# A helical minibinder against a DUF2958 domain

The target, a DUF2958 domain-containing protein from Bacteroidota: MKLYTQAQYEQLIKNGQNRGKDHYPVIKLFMPGTGCTWLITELDPEEPDLAFGLCDLGMGFPELGYVSLDEISSVKTRWGLGVERDLHFEAKYPISVYASAARSRDCITEDDTILSRFLKKKPPGCTPS

The starting binder, 63 residues long: SRRERDLAFRKDVYKILALFFQGPEGLPEGERYLRRYEGSRDPRVQRYVAMFRSLAEEVRRAQ

Binder helix 1 lies along a largely nonpolar surface formed by target M31, W38, L57, V67, I72 and V75. Helix 3 covers the target's M59–F61 loop and neighboring E63. All structures and binding outcomes here are computed, not measured. Each step mutates the parent sequence, the best design so far.

## Helix 1 from V67 to M31

Step 1 combines R10T and Y37F. Binder R10 packs against target Y66 and V67 and hydrogen-bonds to the Y66 backbone; Y37 makes no lasting contact. The variant is predicted to bind better and becomes the parent sequence. T10 touches just V67, and F37 stays off the target. A compact residue may suit position 10, but the mutations are not separated here.

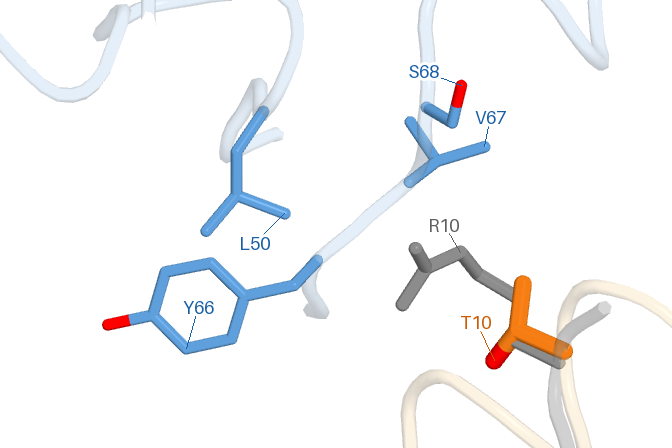
R10T near target Y66 and V67, with the old side chain gray, the new one orange and target residues blue. Dashes in these pictures mark polar contacts in a single prediction; the text counts only contacts that most of the models share.

Step 2 introduces F21D and L55K. Binder F21 rests on target M31, T34, C36 and V75, with a backbone hydrogen bond to R78; L55 touches M59. Predicted binding is greatly weakened, and no reliable pose emerges. Both mutations put charge against nonpolar surface, where shedding water is probably costly.

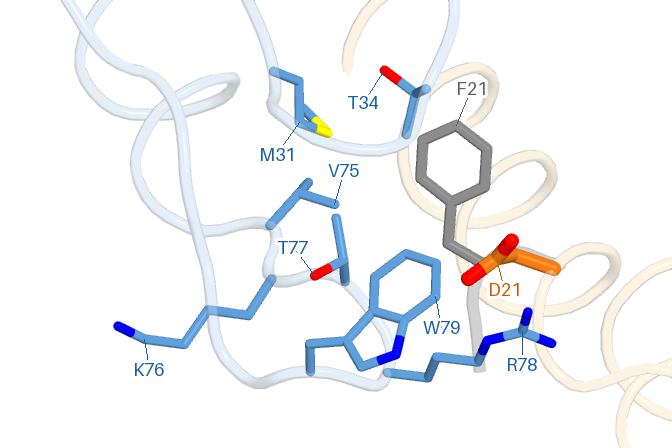
F21D near target M31, T34 and V75.

Step 3 changes the same residues with F21I and L55F. In the model, the pair appears to leave the binder better at binding, and both carry forward. I21 trades the phenylalanine's contacts for target T77, while F55 stays on M59. Both remain hydrophobic, though which one helps is unresolved.

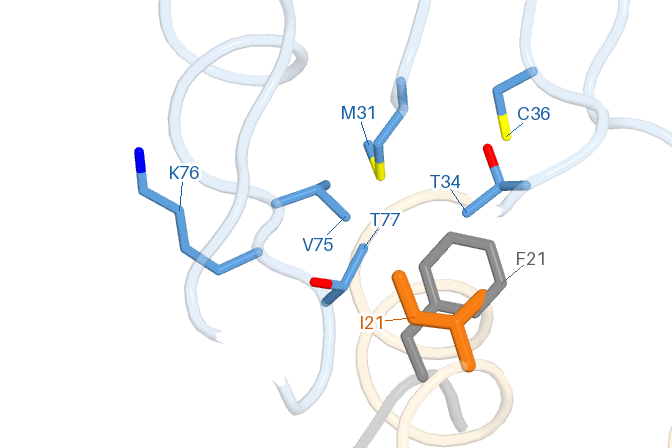
F21I near target M31, V75 and T77.

Step 4 makes K11E and L17E, where binder K11 touches target E71 and L17 touches L57. The predictions suggest a far looser hold, with no dependable pose. E11 may repel E71, and E17 would press a carboxylate against leucine.

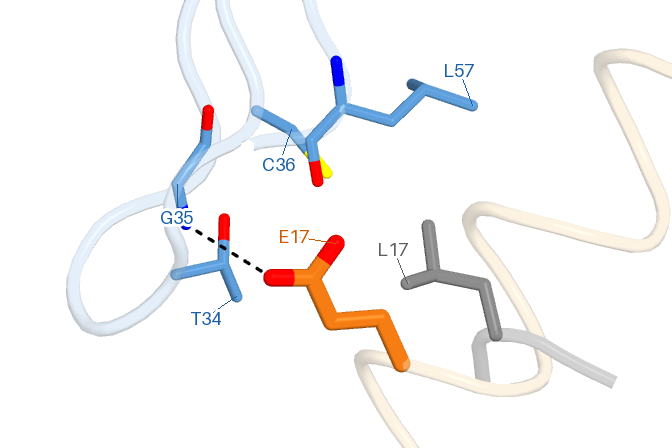
L17E near target C36 and L57.

Step 5 pairs I16T with I21F. Binder I16 has no stable target contact, and I21 touches T77. Computed binding deteriorates sharply. F21 recovers its original contacts and T16 makes none, so the interface offers little explanation. Threonine, a poorer helix former, may unsettle the binder itself.

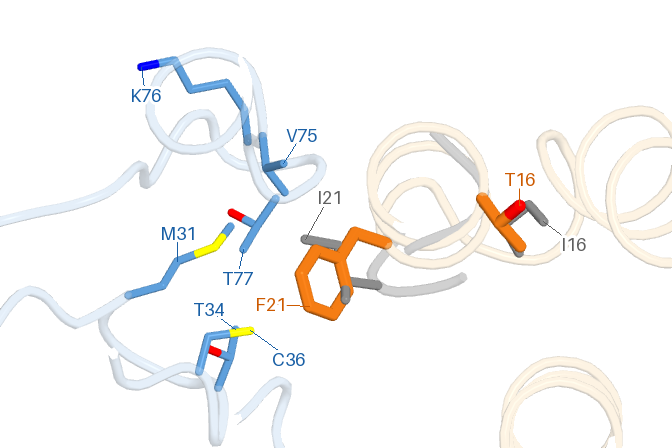
I21F, made with I16T, near target M31, C36 and V75.

Step 6 replaces that T77-contacting isoleucine alone, with I21L. This variant is predicted to bind better and becomes the parent sequence. L21 packs against target M31 and restores the backbone hydrogen bond to R78, although binder Q22 stops packing on R78. Leucine, unbranched at its β-carbon, plausibly fits both helix and patch better than isoleucine.

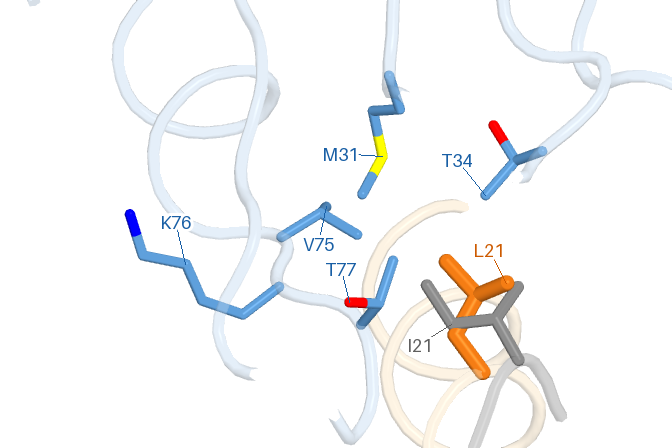
I21L near target M31 and V75.

## The surroundings of M59

Step 7 applies F52Y to a binder ring resting on target M59. Modelled binding is weakened, and the parent sequence stands. Y52 keeps that contact, and binder L17 gains V75. The added hydroxyl finds no target partner and may be awkward in these nonpolar surroundings.

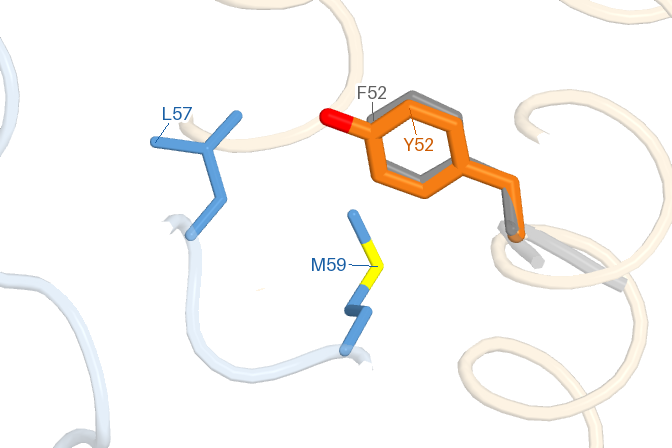
F52Y near target L57 and M59.

Step 8 combines T10R and F20R. Binder T10 only grazes target Y66, V67 and E71, and F20 has no persistent contact. In the model, the binder appears far worse at binding. R10 forms a salt bridge with E71 and bonds to the Y66 backbone, while R20 reaches M59. However, the binder-to-target contacts K11–E71, A18–V75 and Y48–E63 lose their packing, suggesting a shifted pose.

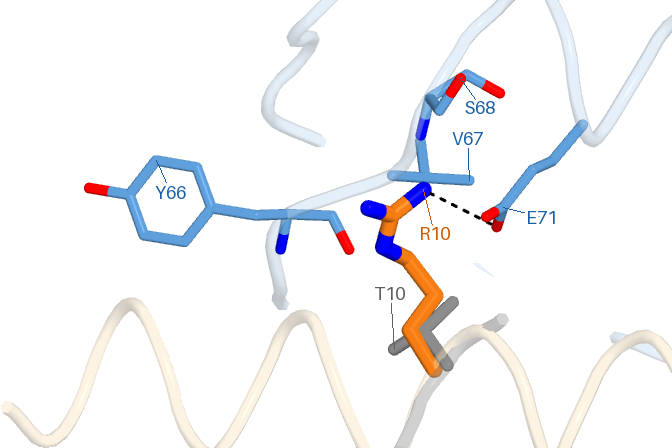
T10R near target Y66, V67 and E71.

Step 9 joins F20R, at that noncontacting position, to L21F, whose leucine touches target M31 and R78. The pair is expected to bind much less tightly. F21 regains its broad packing and R20 stays clear of the target, but binder K11 and A18 lose their partners, and Y48 its hydrogen bond. Wider contact at one position apparently cannot offset losses elsewhere.

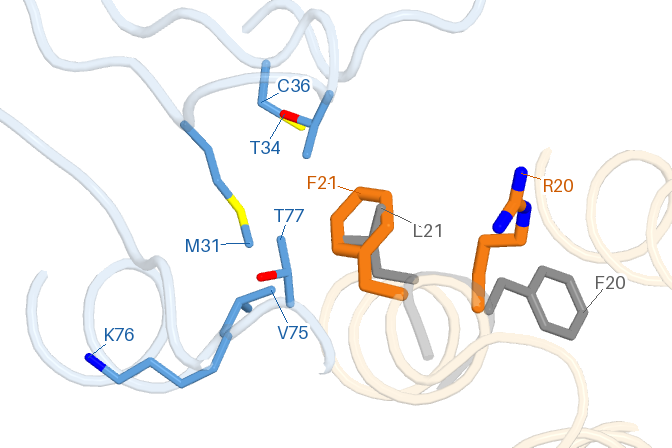
L21F, made with F20R, near target M31, C36 and V75.

Step 10 makes D12Y and F20R, replacing two binder residues without steady target contacts. Predicted binding falls steeply. Y12 remains uninvolved, while R20 touches target M59 and bonds to the G58 backbone. Binder K11 and A18 again disengage, and Q22 loses its bond to K76, perhaps because helix 1 is reseated.

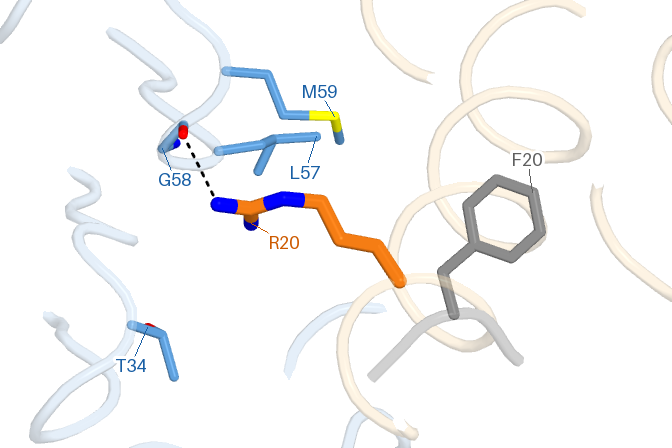
F20R near target G58 and M59.

## The W38 contact and its flanks

Step 11 is Y14F. Binder Y14 hydrogen-bonds to target W38 and packs against W38, L57, V67 and I72. The variant is predicted to bind far worse. F14 remains well surrounded, exchanging V67 for E71 and V75, but the hydrogen bond is gone. The hydroxyl likely fixes the ring in place and satisfies a sheltered polar group on W38.

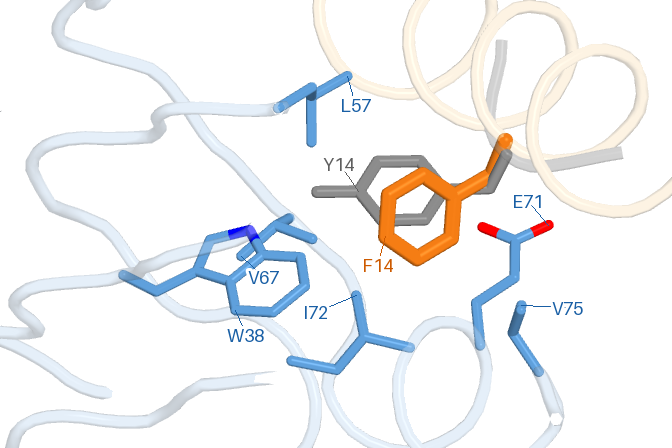
Y14F near target W38, L57 and I72.

Step 12 combines T10R, at the lightly touching threonine, with V45I, at a binder residue off the interface. Computed binding is weakened. R10 now forms a salt bridge with target E63, touches C55 and bonds to the Y66 backbone; I45 contacts nothing on the target. These added contacts do not explain the decline.

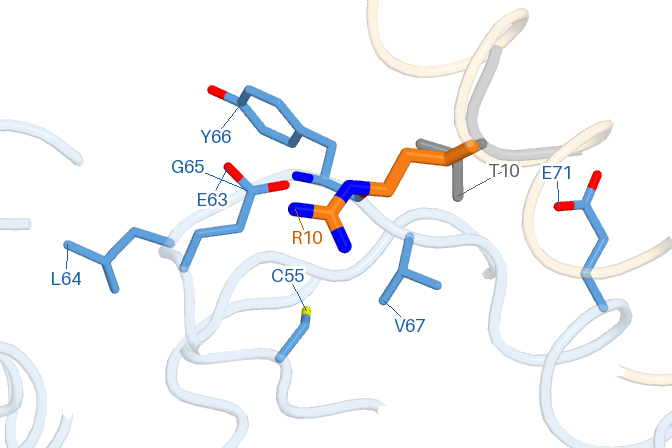
T10R near target C55, E63 and Y66.

Step 13 makes F20R alone, removing a ring with no regular target contact. In the model, it leaves the binder worse at binding. R20 reaches target M59, but binder Y48 loses E63 and A18 loses V75. That last loss recurs in each R20 variant, suggesting that F20 helps position the helices from within the binder.

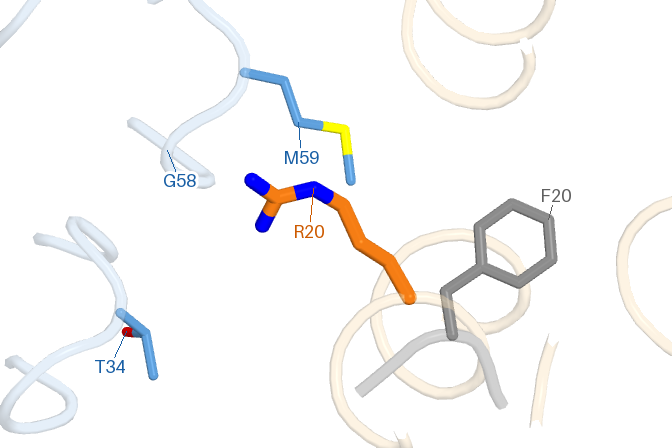
F20R near target T34, G58 and M59.

## The polar edges at E63 and K76

Step 14 introduces Q22I and Y48W. Binder Q22 hydrogen-bonds to the target K76 backbone; Y48 packs against M59, F61 and E63 and hydrogen-bonds to E63. The pair is expected to loosen binding greatly. I22 merely brushes R78, and its side chain cannot hydrogen-bond. W48 keeps the E63 bond but packs on L57 instead of E63. Either the lost bond or the bulkier ring could be responsible.

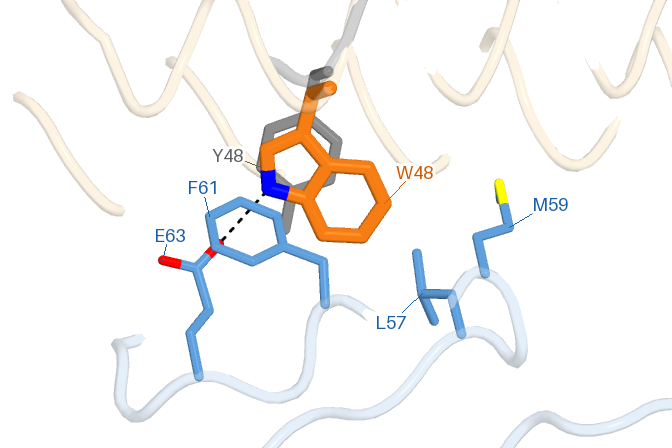
Y48W near target L57, M59, F61 and E63.

Step 15 pairs T10R with Y48W, changing the threonine beside target V67 and the tyrosine bonded to E63. Modelled binding deteriorates markedly. R10 touches only V67, and W48 again shifts toward L57, now without the E63 bond. Tryptophan may fit this edge poorly, though it is never tested alone.

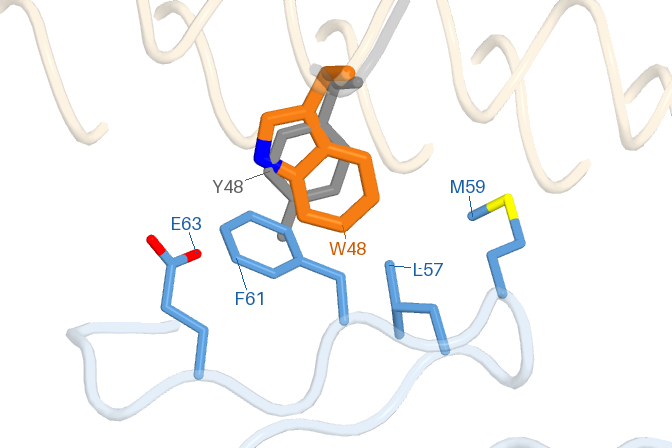
Y48W near target L57, F61 and E63.

Step 16 combines T10R and D12Y, at binder positions with faint and no target contact, respectively. The variant is predicted to bind worse. R10 engages target E63 and the Y66 backbone, while Y12 stays off the target. Once more, an extra salt bridge brings no evident benefit.

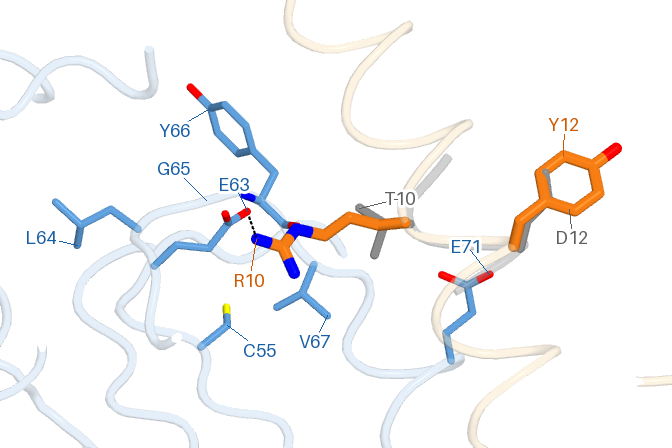
T10R, made with D12Y, near target E63 and Y66.

Step 17 makes F20R and Q22I, replacing the noncontacting ring and the partner of target K76. Predicted binding is severely weakened. R20 skims G58 and M59, I22 skims R78, and binder A18 and Y48 lose V75 and E63. The drop exceeds that of F20R alone, suggesting that the Q22 hydrogen bond matters.

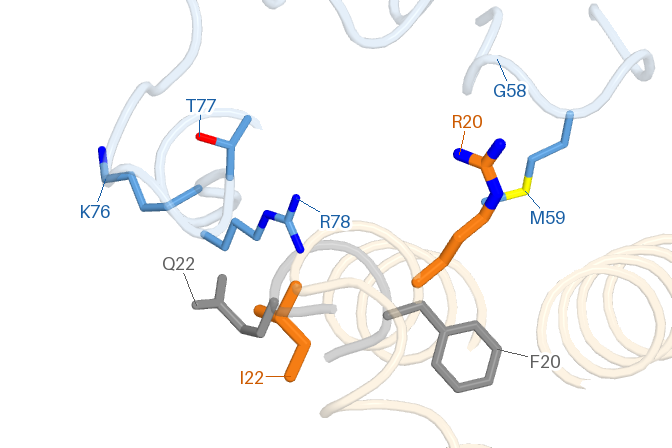
Q22I and F20R near target M59, K76 and R78.

Step 18 makes T10R alone, where threonine lightly meets target Y66, V67 and E71. In the model, the binder appears worse at binding. R10 touches C55, pairs with E63 and bonds to the Y66 backbone. Ordering and desolvating this long side chain may cost more than those contacts repay, which supports a role for R10T in step 1.

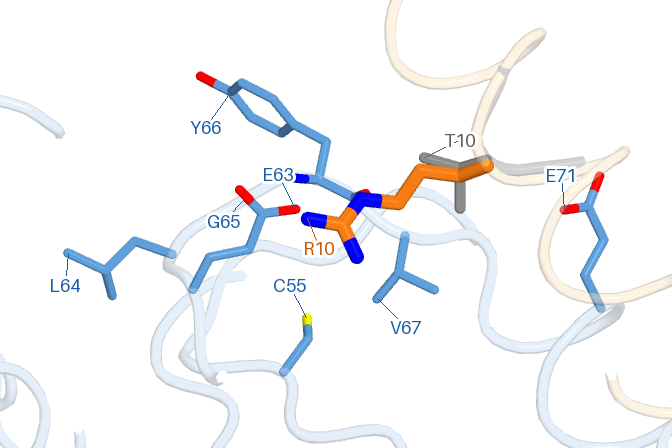
T10R near target C55, E63 and Y66.

## The whole interface

The best design comes from step 6. It carries R10T, F21L, Y37F and L55F, and is predicted to bind far better than the starting binder, with a confidently modelled interface.

Its sequence: SRRERDLAFTKDVYKILALFLQGPEGLPEGERYLRRFEGSRDPRVQRYVAMFRSFAEEVRRAQ

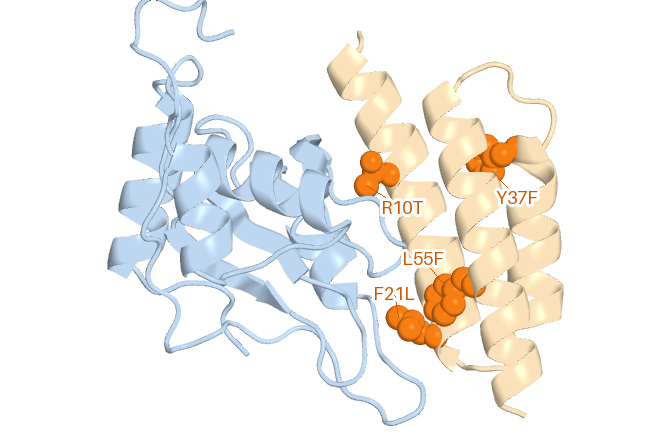
The final complex, with the target pale blue, the binder pale orange and side chains that differ from the start as orange spheres.

## What the target wants

On helix 1, the predictions favor tyrosine at binder position 14, packed among target L57, V67 and I72 and hydrogen-bonded to W38. They favor leucine at 21 against M31, small threonine at 10, and retention of F20 despite its lack of steady target contact. Less certainly, since they change only in pairs, K11 suits target E71, L17 suits L57, and Q22 suits the K76 backbone.

On helix 3, they favor nonpolar cover for target M59 from binder M51, F52 and F55, with Y48 and the unvaried R44 engaging E63.

They disfavor arginine at 10 or 20, losing the hydroxyl at 14 or adding one at 52, and probably tryptophan at 48 and charges at 17, 21 or 55. In these models, preserving well-matched contacts counts for more than adding new ones.